# Side-chain changes in a nanobody against a Chloroflexota retroviral aspartyl protease

The site on this retroviral aspartyl protease from Chloroflexota mixes aromatic and aliphatic side chains with charged ones. A binder must cover the nonpolar surface while accommodating the charges beside it. All structures and binding effects here are computed rather than measured.

Target sequence: MGTVYQTIEVGSLQGGAMIELETIVDTGAADSVMPSGVLAELGILPVEEISCTLADGSTVDWGYGSAMIRIDGRQWPCPVIFGPDDLESYLLGATTLEIFKLTVDPVNNQLRPVTTSRLGWGGSV

Starting nanobody (VHH): QVQLQESGGGLVQAGGSLRLSCAASGSTDIFDGMGWYRQAPGKQREFVAISIAGKTFYAGSVKGRFTISRDNAKNTVYLQMNSLEPEDTAVYYCNVRQGDDDYWGQGTQVTVSA

Structure prediction before any mutation:
């Protein structure tokens, strides 16, 4: 399975301009991660801090807040972690996928609606 | 079709409390997300609180004072508003989501006097 990319739009829950970001879908991450500076330019500010466990097992406290995320013409408030400004990849996390009811299609390396992954076979089993 | 009925708004003095309710009818399914937005006169509608994907979160201006909860058996979402301030004065709108559908209530007025 290759890397799954998803272009999203991000903006303040209070309205205003949105920007496009290319994200990497990461179902192993609970929440989306975006650079603090990008979020601050949109007027998106943290409302609390959250403890994050890094790949090396260490923990850091990063900002946590909410953004309006738009995917394919639909938009929804979603949680976001305020990552460092030198973040190499912007992450689209599992909570946002659940809010939009999207899942990974590993054959086509893209997101698709969860309803196509429901078992559609009746109660005959 | 889904219909939303908000209630619980009114006039309250600063420091007081109100509990908003929003009952959804016209669907037998449990909604994916249920939340609250508000709009003060001359301002854009702003996010207040949401219950979605088994999680809750709040706007910074209300965190610690407001509590969202839901009763899935009644398809109802609640907003407990404590320690109310005059800047909380607004029309509060219920928002629910079912699949690709997004529904809004008509709003309930909350007025907090000094």
């Amino acid at each position: 399975m290759g890397t799954v990319y998803q272009t999203i739009e991000v903006g303040s829950l209070q309205g205003g301009a949105m920007i496009e970001l290319e994200t990497i879908v990461d179902t192993g991450a609970a929440d989306s991660v975006m650079p603090s500076g990008v979020l601050a330019e949109l007027g998106i500010l943290p409302v609390e801090e959250i403890s994050c466990t890094l790949a090396d097992g260490s923990t850091v406290d990063w900002g946590y807040g909410s953004a309006m995320i738009r995917i394919d013409g639909r938009q929804w408030p979603c949680p976001v972690i305020f990552g460092p400004d030198d973040l190499e990849s912007y992450l689209l996390g599992a909570t946002t996928l659940e809010i939009f009811k999207l899942t990974v299609d590993p054959v086509n390396n893209q997101l698709r609606p969860v309803t196509t992954s429901r078992l559609g076979w009746g109660g005959s089993v | 079709q889904v219909q939303l009925q908000e209630s619980g708004g009114g006039l309250v003095q600063a420091g007081g409390s109100l509990r908003l309710s929003c009952a959804a009818s016209g669907s037998t399914d449990i909604f994916d997300g249920m939340g609250w937005y508000r709009q003060a006169p001359g301002k854009q509608r702003e996010f207040v609180a949401i219950s979605i994907a088994g999680k809750t979160f709040y706007a910074g201006s209300v965190k610690g004072r407001f509590t969202i909860s839901r009763d899935n058996a009644k398809n109802t979402v609640y907003l407990q508003m404590n320690s109310l301030e005059p800047e909380d004065t607004a029309v509060y709108y219920c928002n629910v989501r079912q699949g690709d559908d997004d529904y809004w209530g008509q709003g309930t007025q909350v007025t907090v006097s000094a």

Residues are numbered sequentially along each chain, not by an antibody scheme. Initially, binder Y37, F47 and F57 meet target L13, P77 and P79, while binder I52, N95 and R97 surround target W76. Binder D32, K63 and D100 form salt bridges with target K101, E48 and R74, respectively. All mutations are in the binder, each mutant being built from the running best.

## 1. I52P

Versus the starting design, I52P is predicted to bind worse. I52, in CDR2, rests against target W76 and I99, whereas the proline mutant cannot be placed with confidence. Proline may shorten the hydrophobic reach or distort the loop.

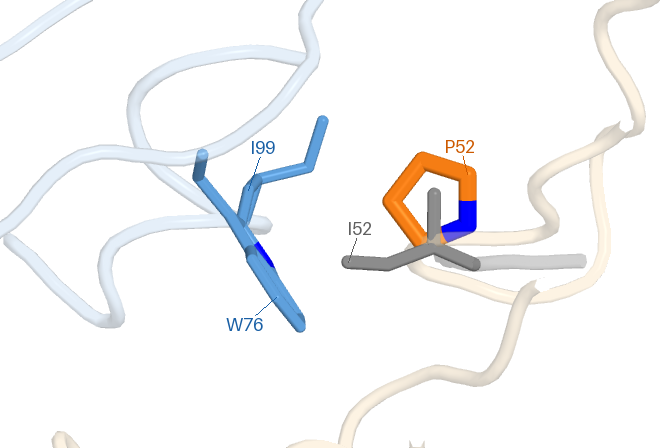
I52P, overlaid on the earlier pose, by target W76 and I99 (old side chain gray, new orange, target blue). Here and below, any dashes link polar atoms that lie close in one sampled model; the text counts only contacts that most of the models share.

## 2. I50F+K55L

I50F+K55L renders the modeled binder stickier toward the target. In CDR2, I50 has no consistent partner, but F50 reaches target W76 and P77. K55 lies against target T95, while L55 only grazes T95 and I99. Binder F57 also gains target P77. Added nonpolar contact may explain the gain, though neither mutation is isolated. Both are carried forward.

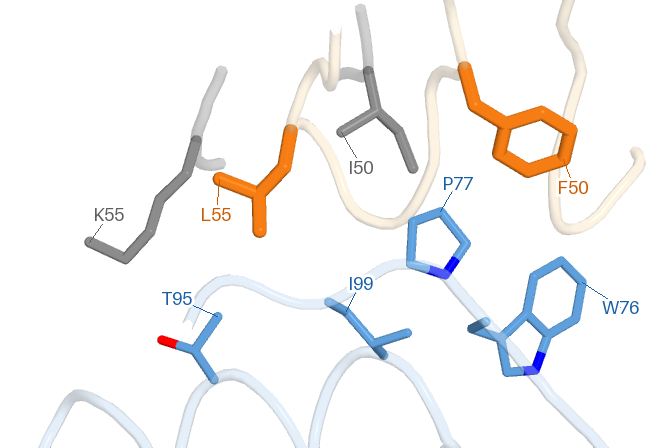
I50F+K55L with target W76, P77, T95 and I99.

## 3. R97W

The binder is changed by R97W, and the predicted result is impaired binding. In CDR3, R97 contacts target W76 and hydrogen-bonds to the backbone of target Q75. Tryptophan keeps only the W76 contact, suggesting that a bulky ring does not make up for the lost polar interaction.

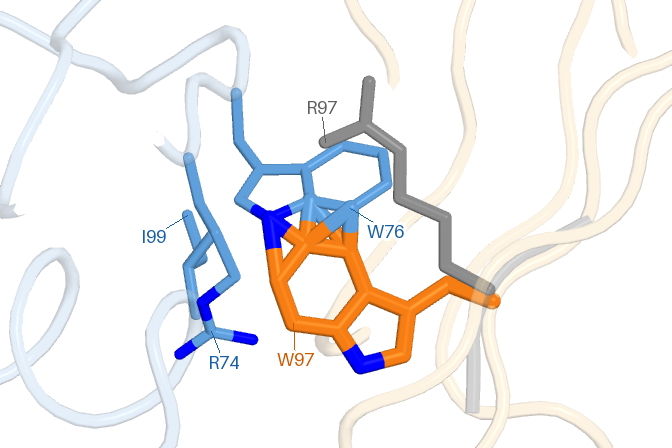
R97W near target R74, W76 and I99, with the old binder overlaid on the new pose.

## 4. G33V

The G33V mutant sharply reduces predicted binding relative to the running best. G33, in CDR1, just brushes target W76, and with valine no reliable complex emerges. A branched side chain may crowd the tryptophan or disfavor a backbone shape that glycine allows.

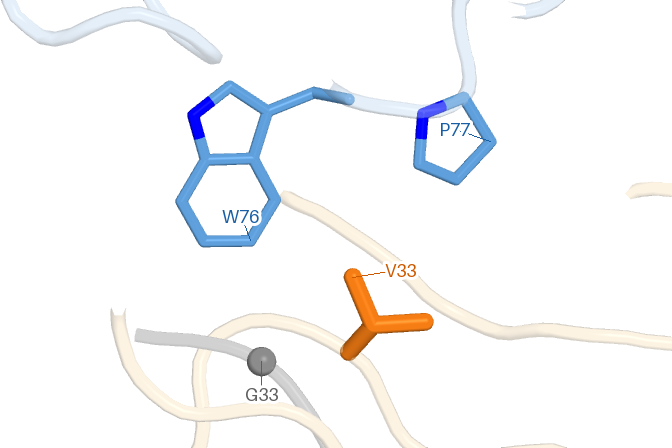
G33V beside target W76 and P77.

## 5. F57Y

Modeling suggests that F57Y greatly loosens binding. F57, in CDR2, covers target P77, C78 and P79, but the tyrosine mutant has no dependable placement. The added hydroxyl may lack room or be costly to bury here.

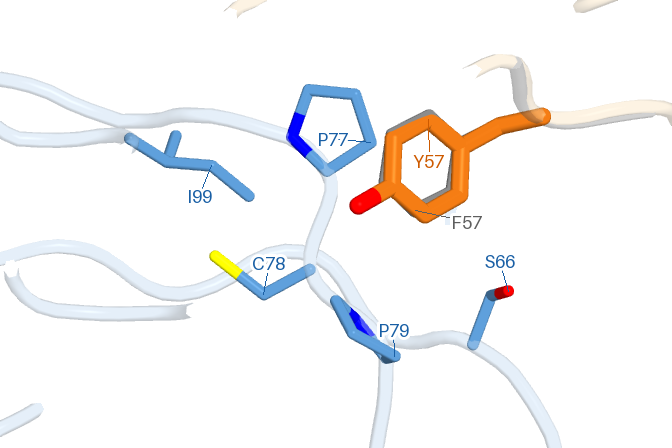
F57Y, overlaid on the earlier pose, by target S66, P77, C78, P79 and I99.

## 6. T28S+D102E

Versus the running best, T28S+D102E is predicted to bind better. Neither position 28 in CDR1 nor 102 in CDR3 touches the target consistently, before or after, so the contacts do not explain the gain. Both conservative mutations are retained.

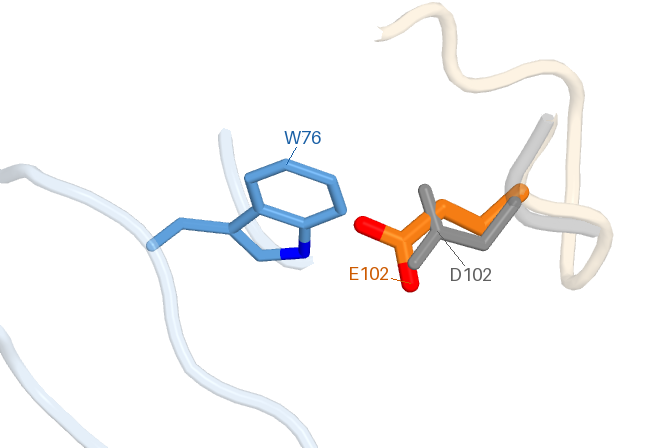
D102E and target W76, with the old binder overlaid on the new pose.

## 7. F50W+R97Y

F50W+R97Y makes the binder far less sticky toward the target in the prediction. Beforehand, F50 meets target W76 and P77, and R97 lies against W76, near the positive target R74. The mutant's position is uncertain. Larger rings on both sides of the W76 contact could overcrowd it, but their effects cannot be separated.

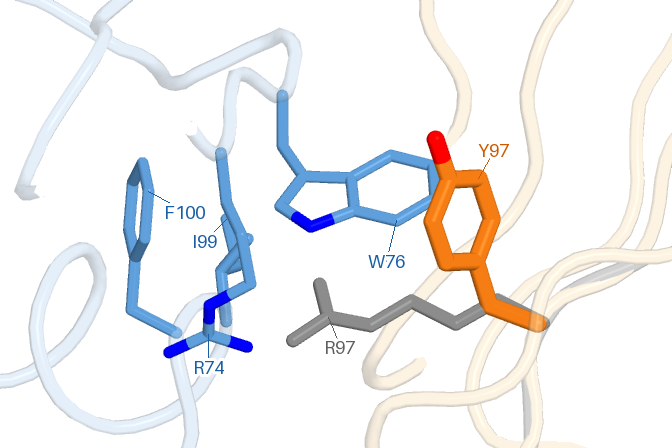
R97Y, overlaid on the earlier pose, by target R74, W76, I99 and F100.

## 8. F57Q+R97Y

With F57Q+R97Y, the computed consequence is severe impairment of binding. F57 spans target S66, P77, C78 and P79. Q57 still touches C78 and hydrogen-bonds to S66 and the P77 backbone, but loses P79. Y97 keeps the contact with target W76, and binder K63 gains a salt bridge to target E48. The new polar bonds apparently fail to offset the loss of the phenyl ring, the introduction of Y97, or both.

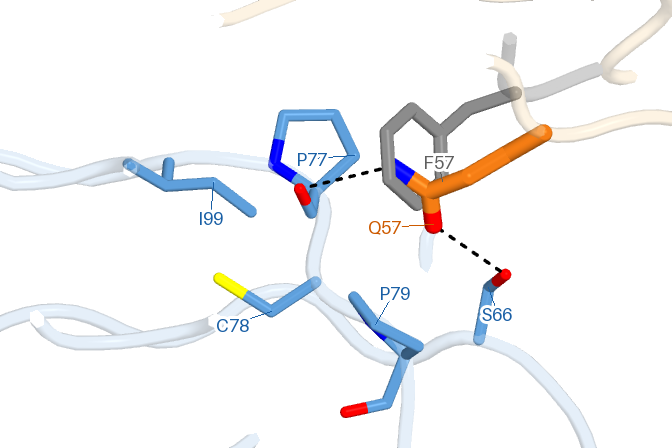
F57Q with target S66, P77, C78, P79 and I99.

## 9. D32Q+R97Q

Relative to the running best, D32Q+R97Q reduces predicted binding. In CDR1, Q32 still touches target K101 but cannot form the salt bridge that D32 makes. Q97 stays against target W76 and removes a positive charge near target R74. The lost salt bridge is a plausible cause, although this mutant alone cannot establish that.

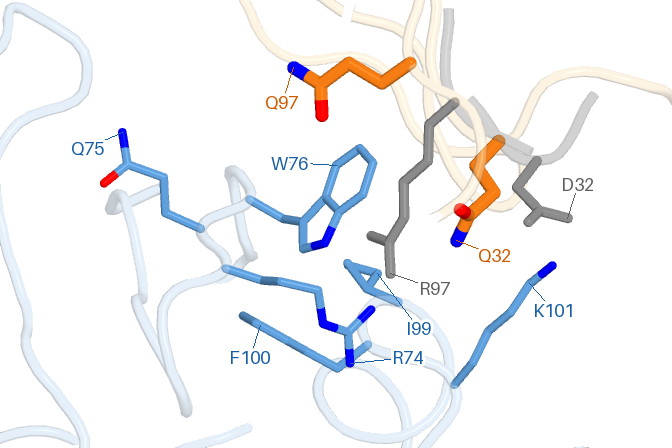
D32Q+R97Q with target R74, Q75, W76, I99, F100 and K101.

## 10. F50I

The modeled complex suggests that F50I loosens binding. Restoring the original isoleucine keeps the contact with target P77 but gives up target W76. In this background, the smaller side chain seems unable to span both.

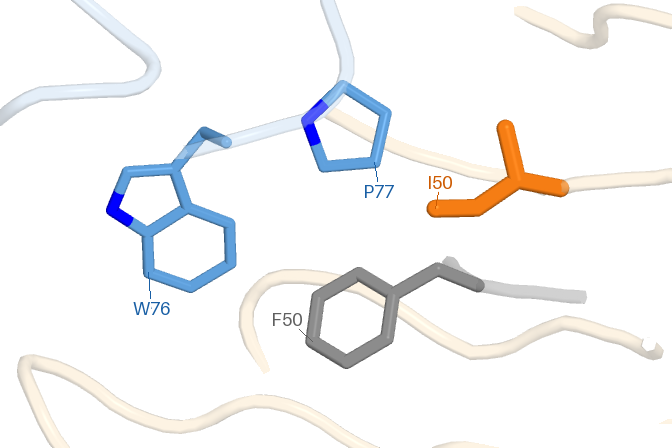
F50I beside target W76 and P77.

## 11. R97Q

R97Q alone is predicted to bind better than the running best, and is carried forward. Glutamine preserves the contact with target W76 and probably relieves repulsion from target R74. Tryptophan also removes the charge yet fares worse, so a slender, polar side chain appears to matter too. Mutant 9 differs from this one only by D32Q, which attributes its decline to that mutation and supports a role for the salt bridge to target K101.

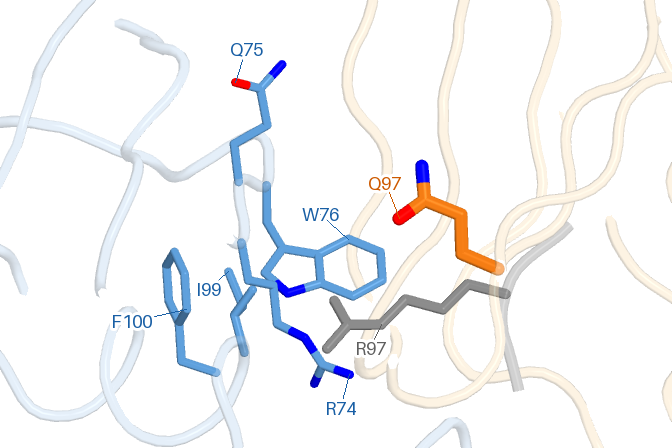
R97Q with target R74, Q75, W76, I99 and F100.

## 12. I52N+F57N

I52N+F57N leaves the binder much less sticky toward the target, by prediction. I52 contacts target W76 and I99, and F57 covers target S66 and P77 through P79. With asparagines, no trustworthy arrangement is found. Small amides probably cover this largely nonpolar surface poorly, though the blame cannot be apportioned.

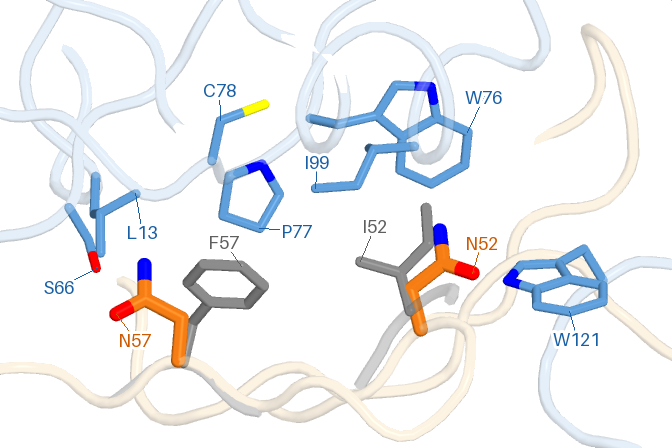
I52N+F57N, overlaid on the earlier pose, by target L13, S66, W76, P77, C78, I99 and W121.

## 13. F50M+A59L

When the binder is changed by F50M+A59L, essentially no net effect on binding is predicted. M50 keeps target P77 but loses W76, while L59 in CDR2 firms up alanine's marginal contact with target Q14. Binder framework residue F47 trades its contact and backbone hydrogen bond with Q14 for target M68 and P77, and binder L55 loses target I99. Gains and losses may cancel, and neither mutation is kept.

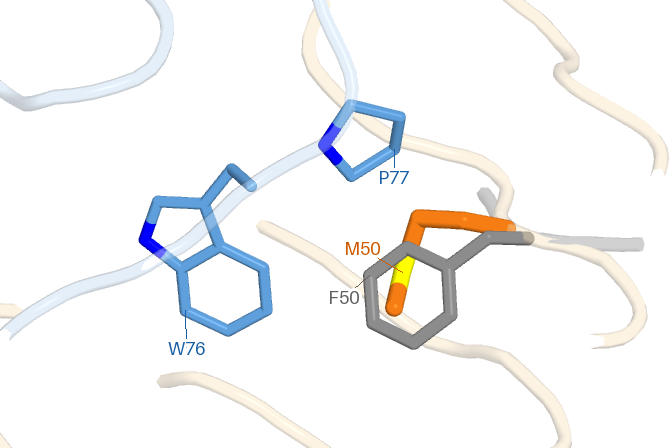
F50M beside target W76 and P77.

## 14. D100L

The D100L mutant improves predicted binding and becomes the running best. In CDR3, D100 by now only skims target R74, whereas leucine settles against target P113. The binder repositions: its D32 gains contact with target K101, its F47 moves from target Q14 to M68 and P77, and its I52 loses target W76. A hydrophobic anchor seems more useful than a poorly engaged charge, although the rearrangement may contribute.

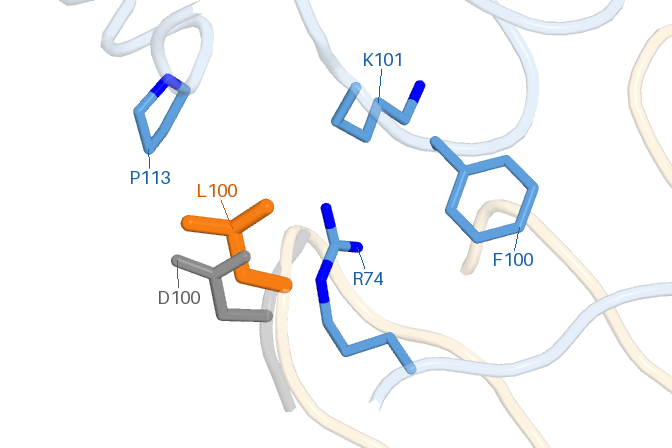
D100L near target R74, F100, K101 and P113, with the old binder overlaid on the new pose.

## 15. F50I+D101E

Modeling indicates that F50I+D101E tightens binding, and both mutations are retained. I50 now contacts both target W76 and P77, as F50 does, and binder I52 regains W76. Binder position 101, in CDR3, has no persistent partner as either acid. Unlike mutant 10, this one carries R97Q and D100L, so the altered seating may suit isoleucine. A contribution from D101E cannot be excluded.

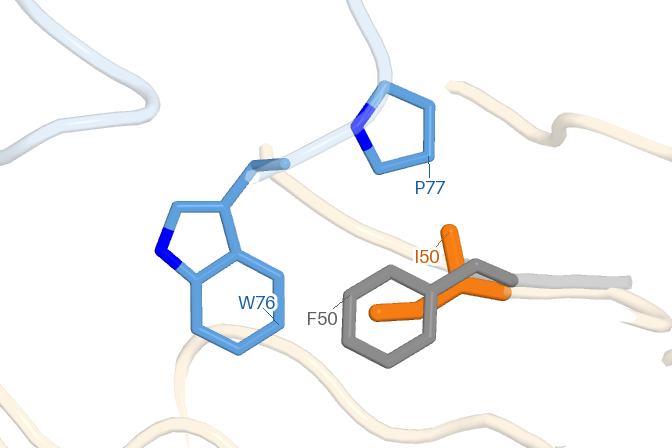
F50I with target W76 and P77.

## 16. L100A

Versus the running best, L100A is predicted to bind far worse. Alanine loses target P113 and only brushes target R74. The binder moves again: its F47 gains a backbone hydrogen bond to target Q14 but loses M68, its L55 leaves target P79, and its G60 loses a backbone hydrogen bond to Q14. Since alanine is also uncharged, leucine's advantage probably comes from nonpolar reach rather than charge removal alone.

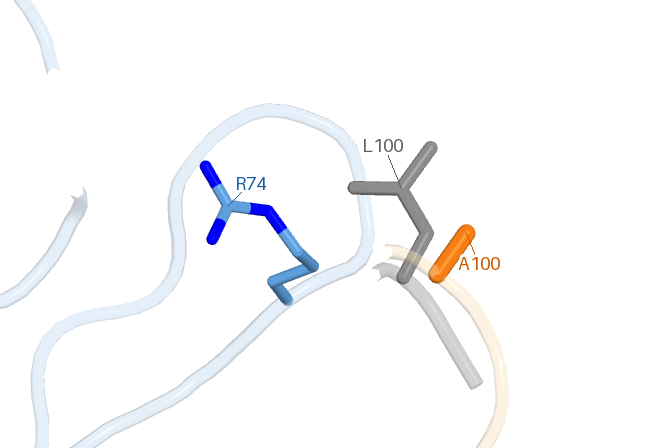
L100A and target R74, with the old binder overlaid on the new pose.

## The resulting design

Mutant 15 is the best overall, with a confidently modeled interface and far better predicted binding than the start. It carries T28S+K55L+R97Q+D100L+D101E+D102E, with position 50 back at isoleucine.

Final sequence: QVQLQESGGGLVQAGGSLRLSCAASGSSDIFDGMGWYRQAPGKQREFVAISIAGLTFYAGSVKGRFTISRDNAKNTVYLQMNSLEPEDTAVYYCNVQQGLEEYWGQGTQVTVSA

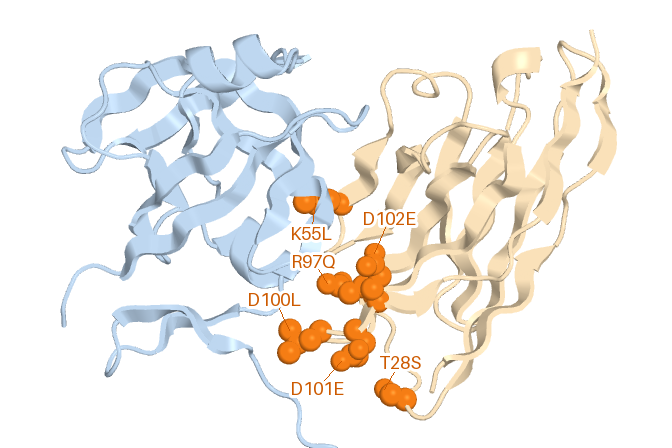
The final complex, with the target pale blue, the binder pale orange and side chains that differ from the start as orange spheres.

## What the predictions favor

The predictions favor nonpolar coverage of target W76 through P79. Binder I52 bridges target W76 and I99, binder F57 covers target S66 and P77 through P79, and binder F47 meets target L13, M68 and P77. Binder L55 adds contact with target P79, though it is never tested alone. Binder position 50 suits a hydrophobic residue reaching both W76 and P77, with phenylalanine or isoleucine serving according to the background.

Around this core, the models prefer an acid at binder 32 opposite target K101 and a leucine-sized hydrophobe at binder 100 against target P113. Binder 97 suits neutral glutamine, which in the final complex contacts target W76 and hydrogen-bonds to the backbone of target I99.

On the binder, the predictions argue against valine in place of G33, proline at 52, even an added hydroxyl on F57, a positive charge or bulky ring at 97, and alanine at 100. Amides at 52 and 57 also fare poorly, although they are tested only in double mutants.